# Designing a minibinder against a bacterial CheW-like domain-containing protein

Target, a CheW-like domain-containing protein: MKMSVIFEVGALNCALPQREIKEILAMPSLVLPPGMPAILAGFVKLEDQYLPVVDLGRVFQQSPQPLTIDQHLLRLAHHPWLCLVNRVLDLAQLSEPVPVNPGHSFNNCVSGLSSYQGCEIALLEISQLLLQEERLRMVALQEILQARLSDLAPESP

Starting binder: GRPRIEDLGLSPEEQAEVEEAARRIVEANRDRLLEEKARGPRPAPAPFSADGELSPGVPRFSVRESTAGRFRKALALMLAFARVQDELLAQ

Computed backbone of the complex, before any changes:
Amino acid sequence: MKMSVIFEVGALNCALPQREIKEILAMPSLVLPPGMPAILAGFVKLEDQYLPVVDLGRVFQQSPQPLTIDQHLLRLAHHPWLCLVNRVLDLAQLSEPVPVNPGHSFNNCVSGLSSYQGCEIALLEISQLLLQEERLRMVALQEILQARLSDLAPESP
Amino acid sequence: GRPRIEDLGLSPEEQAEVEEAARRIVEANRDRLLEEKARGPRPAPAPFSADGELSPGVPRFSVRESTAGRFRKALALMLAFARVQDELLAQ
Repeated sequence: MKMSVIFEVGALNCALPQREIKEILAMPSLVLPPGMPAILAGFVKLEDQYLPVVDLGRVFQQSPQPLTIDQHLLRLAHHPWLCLVNRVLDLAQLSEPVPVNPGHSFNNCVSGLSSYQGCEIALLEISQLLLQEERLRMVALQEILQARLSDLAPESP
Repeated sequence: GRPRIEDLGLSPEEQAEVEEAARRIVEANRDRLLEEKARGPRPAPAPFSADGELSPGVPRFSVRESTAGRFRKALALMLAFARVQDELLAQ
């Protein structure tokens, strides 16, 4: 029996398998370094690591919106980042998915369509959410953030 | 239709328990929340800082091993927290 986390991104209802999500967080304060890729909302520090927060609304090319306290973060189980979504809705079993045509999804990140409570649900594929360029920039910024903290003490000449 | 969040299947006792827990969390953070409101809209980021740690009491919960019942109760707490926080800030 496979369960999925169902959540809202703007006007879209989306889902990821339960096993792909480690935890869900209420909206925290975020760190906003300069030079972030457009798809990043910022970084959050968890367990002494800065982790990037990917704004799924920006990934889906929706209009930018201010961050609000009623948004949620999805911490991914198998990737070192989080997704910002507008609202988590439920944990439930979805109907058997219907495949989508490859040319009709955002960056091919929608792997199928399902339904829940009479609503169409887009199943997401995490591996297709980010471009290689975006991923590399996220890692570079993460390293800069980590290095600044470790360099608090001055080095002797 | 949009899936409805208020239909998470909590008993009236569970819902009251969740709402009380949310009020306690917001009250424990009252001064910080009000200070943020008094500061006004967040400015553009200043020079980079080490901020970004979770505030104490901000709701978070494990998903991978959660049952649907535990998930829905934890989610209800997160939603109640945001609602109670909005009530505080609207005053």

All structures and effects on binding described here are computed predictions, not laboratory measurements.

## The long loop, strand and second helix

Round 1 mutates the binder from P to A at position 45, A to F at position 46 and M to L at position 78. Computed binding goes up. In the long loop, position 45 gives up target L32, while F46 grazes target L32, P33 and P34. In the second helix, L78 keeps target L25 and A26 and trades I24 for H72. No single mutation can be credited, and all three enter the parent sequence, the best design so far.

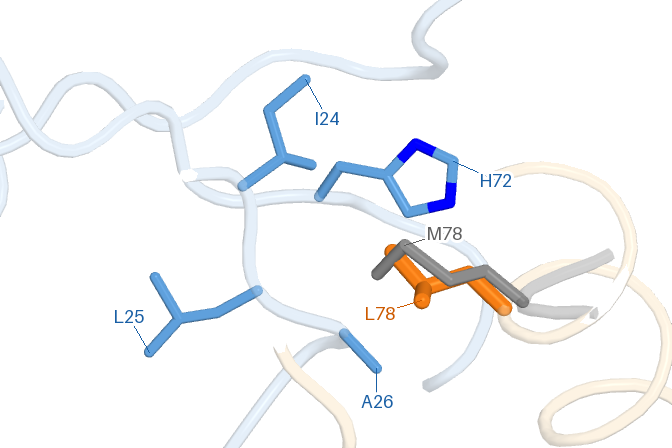
M to L at position 78 beside target I24, L25, A26 and H72, with the old side chain gray, the new one orange and target residues blue. These views use one predicted model apiece and draw its polar contacts as dashes; only those that persist from model to model count as bonds in the text.

Round 2 tries R to N at position 60, S to N at position 62 and V to Q at position 63. Predicted binding falls sharply, and the binder cannot be placed reliably. In the parent sequence, strand residue R60 forms salt bridges with target E23 and E47, and V63 nestles against target residues 21 to 24. Neutral polar replacements probably sacrifice both charge pairing and hydrophobic fit.

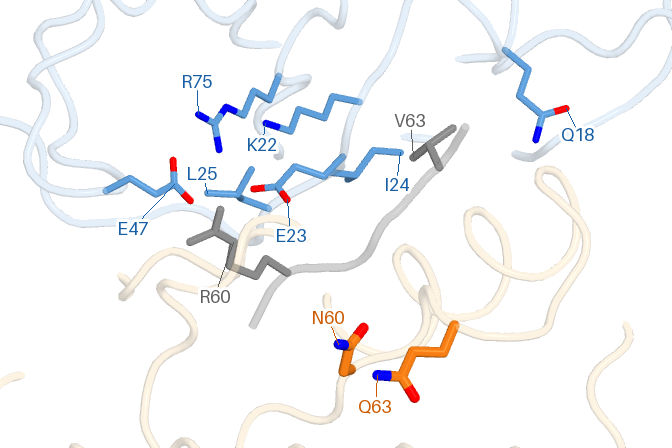
V to Q at position 63 and R to N at position 60, overlaid on the parent pose near target Q18, E23, I24 and E47.

Round 3 introduces P to Y at position 3, T to M at position 67 and D to F at position 86. Computed binding is essentially unchanged, so the parent sequence stays. Y3 adds a hydrogen bond to target Q117 and F86 reaches target D70, without net benefit.

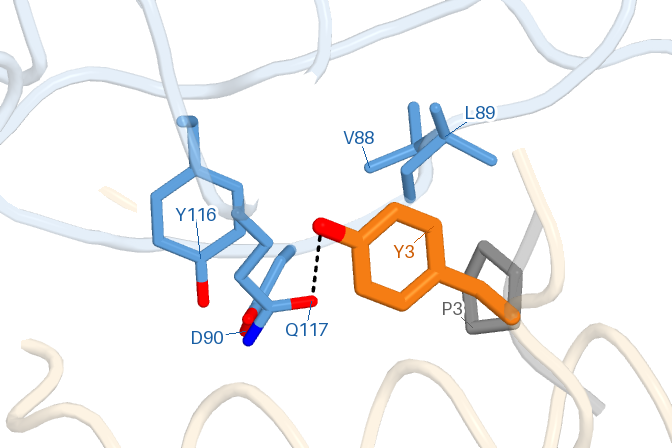
P to Y at position 3, near target L89 and Q117.

Round 4 combines A to M at position 45, A to D at position 68 and L to A at position 75. This is predicted to impair binding severely. Helix residue L75 rests against target V88 and L89, whereas alanine scarcely reaches V88. The other two sites make only faint contact, so lost hydrophobic packing is the likeliest cause.

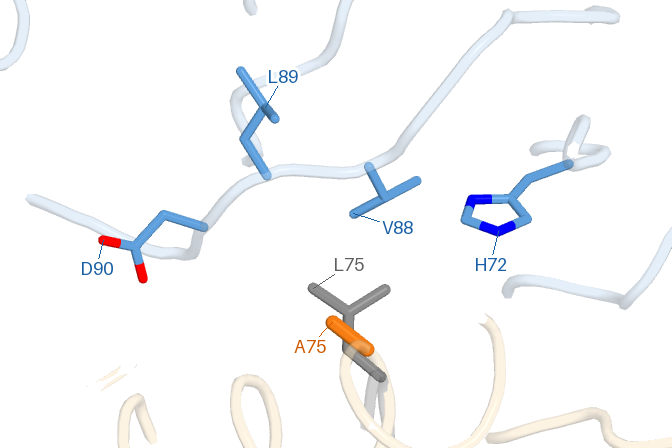
L to A at position 75, facing target V88 and L89.

Round 5 makes four mutations: P to L at position 59, F to Y at position 61, R to I at position 64 and R to E at position 72. By the model, the variant is far less likely to bind and has no dependable placement. The parent's F61 lies against target I24, and its R72 pairs with target D90. Glutamate could turn that attraction into repulsion, though its effect is not isolated.

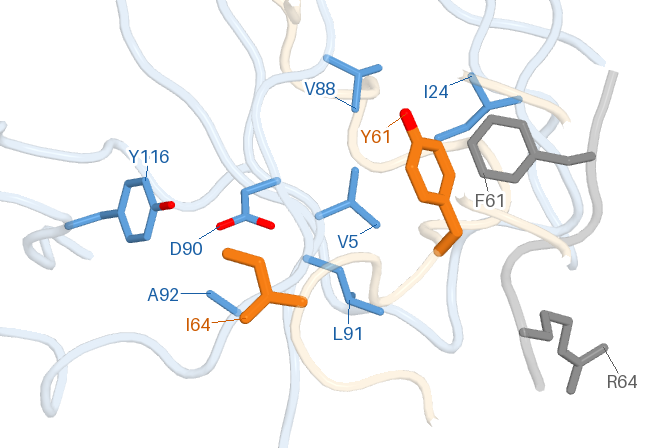
F to Y at position 61 and R to I at position 64, overlaid on the parent pose with target V5, I24 and D90.

Round 6 tests P to H at position 43, F to Y at position 46 and A to Y at position 82. Computed binding goes down. Y46 settles against target P28 and S29, while helix residue Y82 adds target A26, H72 and a hydrogen bond to the Q71 backbone. Binder V63 loses its packing against target K22, but the contacts do not clearly explain the decline.

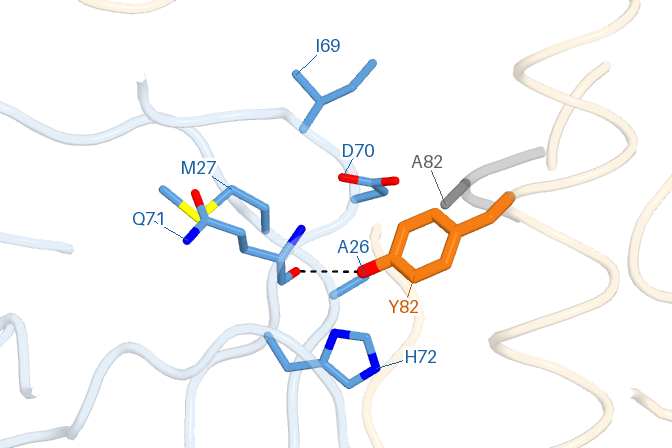
A to Y at position 82, among target A26, D70, Q71 and H72.

## The N-terminal loop and the hydrophobic face

Round 7 brings R to Q at position 2, A to S at position 44 and R to K at position 64. Predicted binding holds about level, and none is kept. Q2 removes a positive charge near target R87 but loosens contact with target E8, and K64 only skims target Q18 and K22. These effects may be small or may cancel.

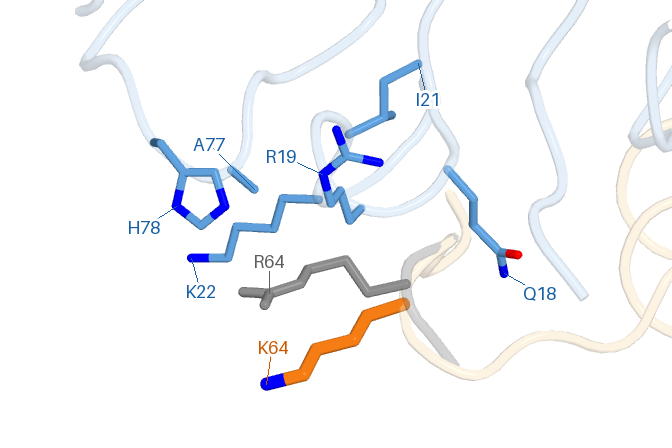
R to K at position 64, near target Q18, K22 and A77.

Round 8 changes R to Y at position 42, P to I at position 43 and F to Y at position 71. Computed binding drops steeply, leaving no trustworthy pose. Both loop sites are peripheral in the parent sequence, but helix residue F71 sits among target V5, I24, V88, D90 and L91. A hydroxyl may be unwelcome in this largely nonpolar pocket.

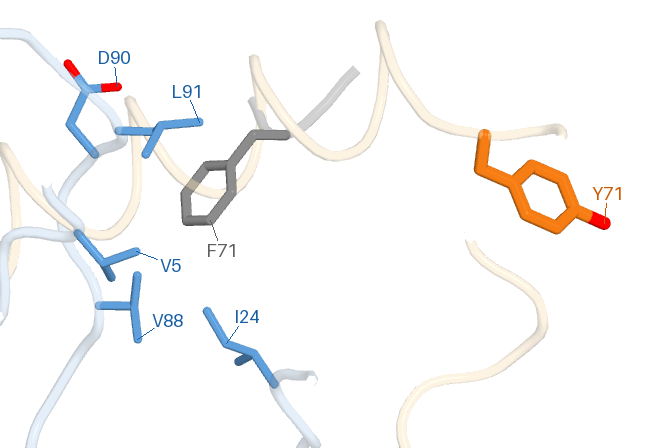
F to Y at position 71, overlaid on the parent pose among target V5, I24, V88 and L91.

Round 9 applies P to L at position 3, A to V at position 44 and A to G at position 76. The set is predicted to improve binding and joins the parent sequence. L3 retains target L89 and gains a backbone hydrogen bond to target R87, perhaps because leucine frees the backbone from proline's ring. V44 and G76 make no lasting contact here, so L3 is the plausible but unproven contributor.

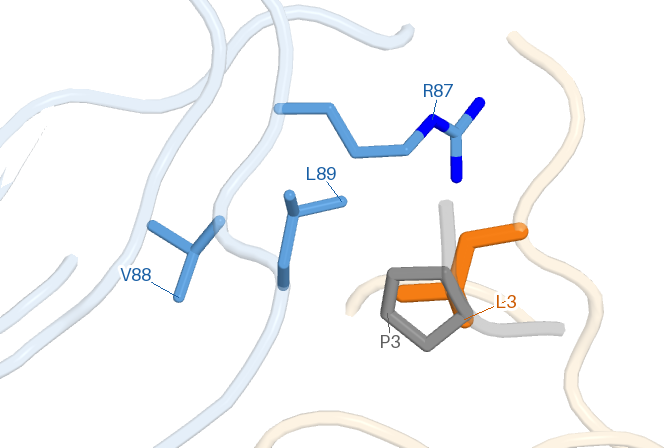
P to L at position 3, beside target R87, V88 and L89.

Round 10 tries F to M at position 46, F to K at position 61 and L to Y at position 75. The model finds binding much less likely and cannot settle on a placement. The parent residues meet target S29, I24 and the V88–L89 pair, respectively. Lysine brings charge to a hydrophobic contact, and tyrosine may be too bulky for leucine's site.

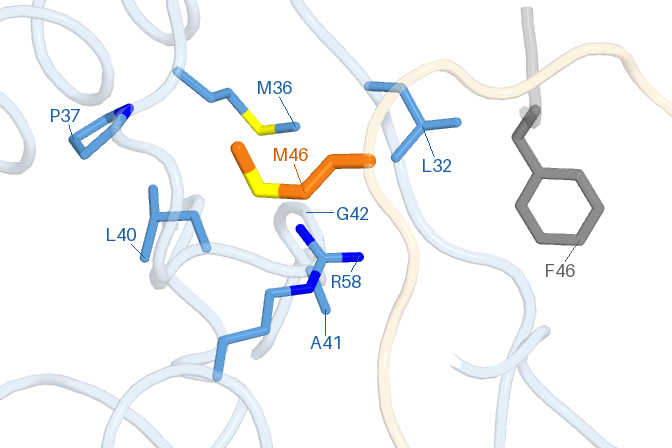
F to M at position 46, overlaid on the parent pose with target L32, M36 and P37.

## The long loop and its neighbours

Round 11 introduces F to A at position 48, A to P at position 68, G to A at position 69 and D to E at position 86. Computed binding rises, and all four are carried forward. Removing F48 costs only a faint contact with target V31. P68 now leans on target M3, early in the helix where proline is often tolerated, and E86 keeps target I69 despite the like charge of nearby D70. Binder E53 gains a hydrogen bond to the target E47 backbone, suggesting that the loop resettles.

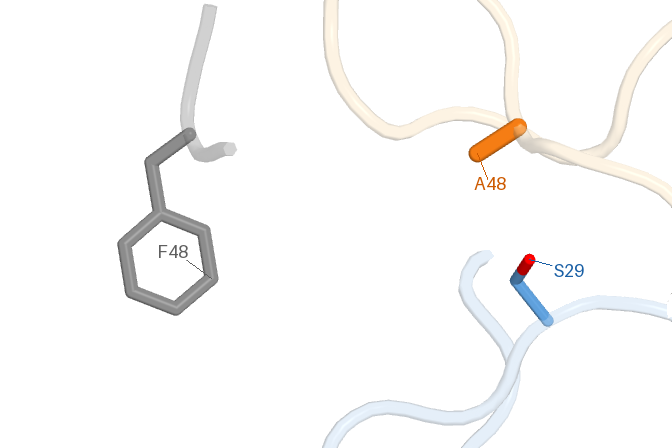
F to A at position 48 near target S29, with the old binder overlaid on the new pose.

Round 12 tests L to F at position 3, A to I at position 45 and F to L at position 46. Together they are predicted to impair binding. F3 reaches target N13 and C119 but loses the bond to R87. L46 loses the backbone hydrogen bonds that F46 now makes with target M27 and S29. Side chains evidently can influence bonds made by the main chain.

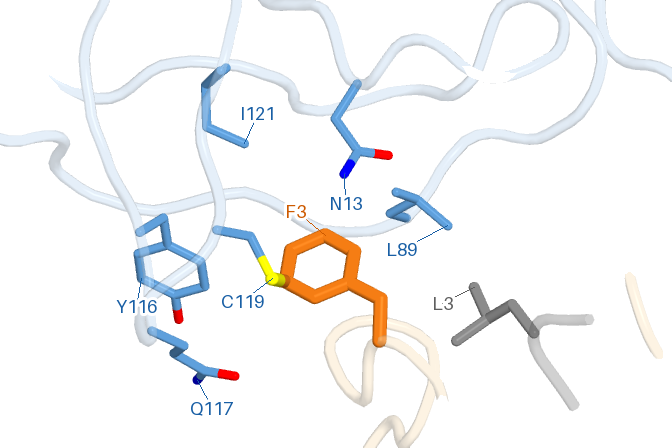
L to F at position 3 near target N13, L89 and C119, with the old binder overlaid on the new pose.

Round 13 combines A to V at position 48, R to L at position 60 and L to D at position 79. Computed binding goes far down, and the pose shifts. L60 still touches target E23 and L25 but cannot form salt bridges with E23 and E47. A new hydrogen bond from D79 to target H72 apparently does not compensate.

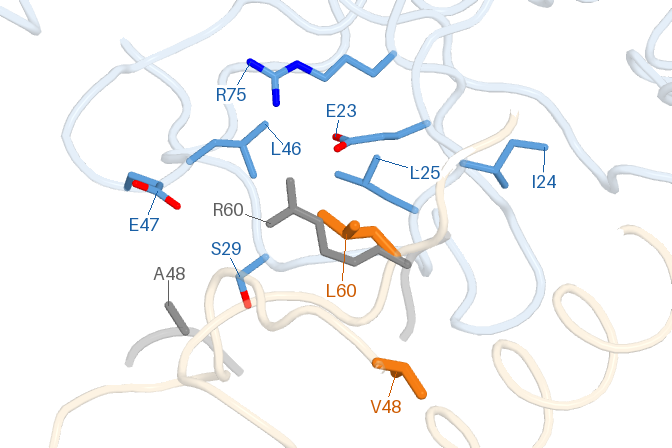
R to L at position 60 and A to V at position 48, with target E23, L25, S29 and E47.

Round 14 changes L to I at position 3, L to F at position 54 and F to P at position 81. By the model, this variant is much less likely to bind. I3 loses target R87, while F54 preserves leucine's contacts with target L25, P28, V44 and L46, although neighbouring loop hydrogen bonds disappear. P81 gives up target A26 and may distort the helix from within.

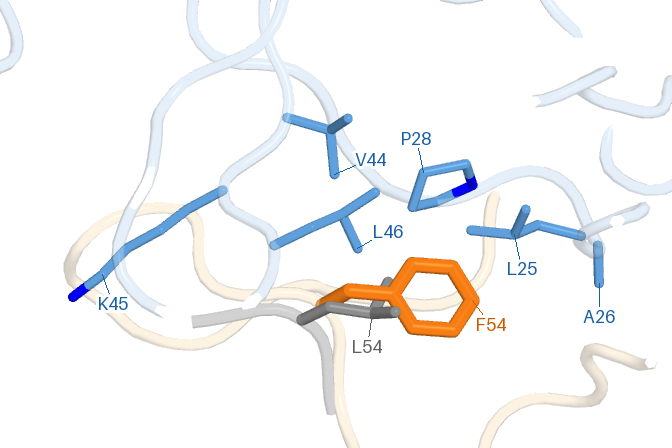
L to F at position 54, against target L25, P28, V44 and L46.

## The paired strand and the helix beside it

Round 15 applies P to W at position 43, P to I at position 59 and F to R at position 61. Predicted binding declines. Backbone pairing with target A26 and I24 survives, but positions 59 and 61 stop packing against them. W43 gains target L32 and P34, while F46 loses its backbone pairing with target M27 and S29. Either loss could matter.

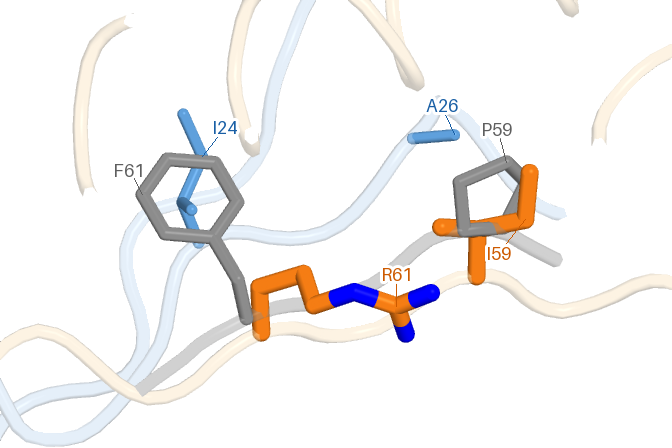
F to R at position 61 and P to I at position 59, beside target I24 and A26.

Round 16 brings P to Q at position 59, S to T at position 62 and V to I at position 63. Computed binding falls a long way. Strand pairing again persists, but Q59 loses packing against target A26, and I63 against target K22 and E23. Loop hydrogen bonds to target S29 and K45 also vanish, suggesting that this stretch depends on precise shape.

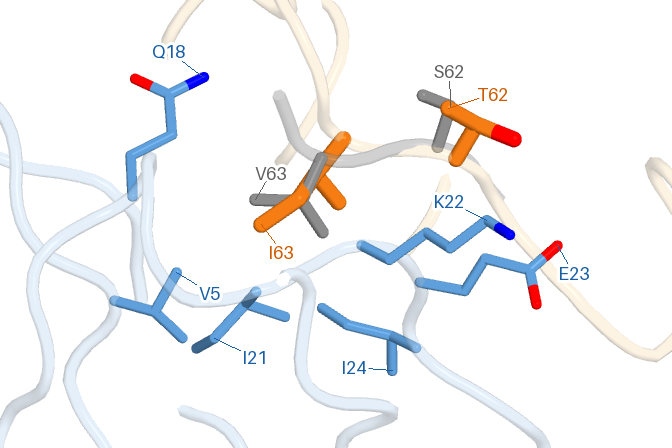
V to I at position 63 and S to T at position 62, near target Q18, I21, K22, E23 and I24.

Round 17 tries R to Q at position 2, F to Y at position 71 and L to I at position 75. The mutations are predicted to impair binding. Y71 loses target V88, I75 loses target L89, and binder R72 loses its salt bridge with target D90. Q2 was part of a neutral set in round 7, which points toward the helix mutations. The decline is milder than in round 8, so Y71 alone probably does not explain that collapse.

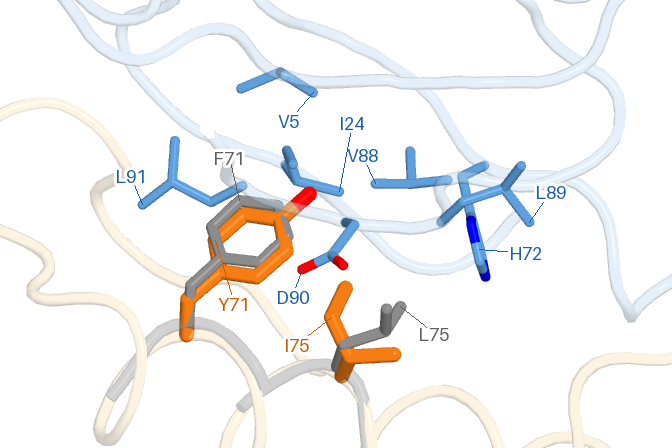
F to Y at position 71 and L to I at position 75, facing target V88, L89 and D90.

## What the target wants

The best design carries the mutations of rounds 1, 9 and 11. It has a confidently modelled interface and is predicted to be far more likely to bind than the start.

Final binder: GRLRIEDLGLSPEEQAEVEEAARRIVEANRDRLLEEKARGPRPVAFPASADGELSPGVPRFSVRESTPARFRKALGLLLAFARVQEELLAQ

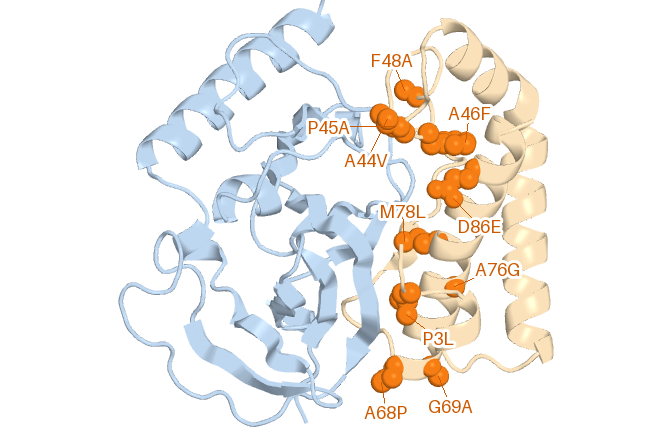
The final complex, with the target pale blue, the binder pale orange and side chains that differ from the start as orange spheres.

The predictions favor a binder strand and flanking residues that pair with the backbone of target K22, I24 and A26. Here they prefer proline at 59, arginine at 60 for target E23 and E47, phenylalanine at 61 and a compact valine at 63. On the helix, they favor nonpolar F71 and L75 against the surface around target V88, with positive R72 beside target D90. In the loops, L3, F46 and L54 combine hydrophobic side chains with backbone hydrogen bonds.

Because mutations came in groups, each preference is an inference. The predictions argue against removing the salt bridges, putting polar groups at hydrophobic contacts, reshaping L75 or V63, and placing proline mid-helix. Larger aromatic residues at the edges often add contacts without raising computed binding.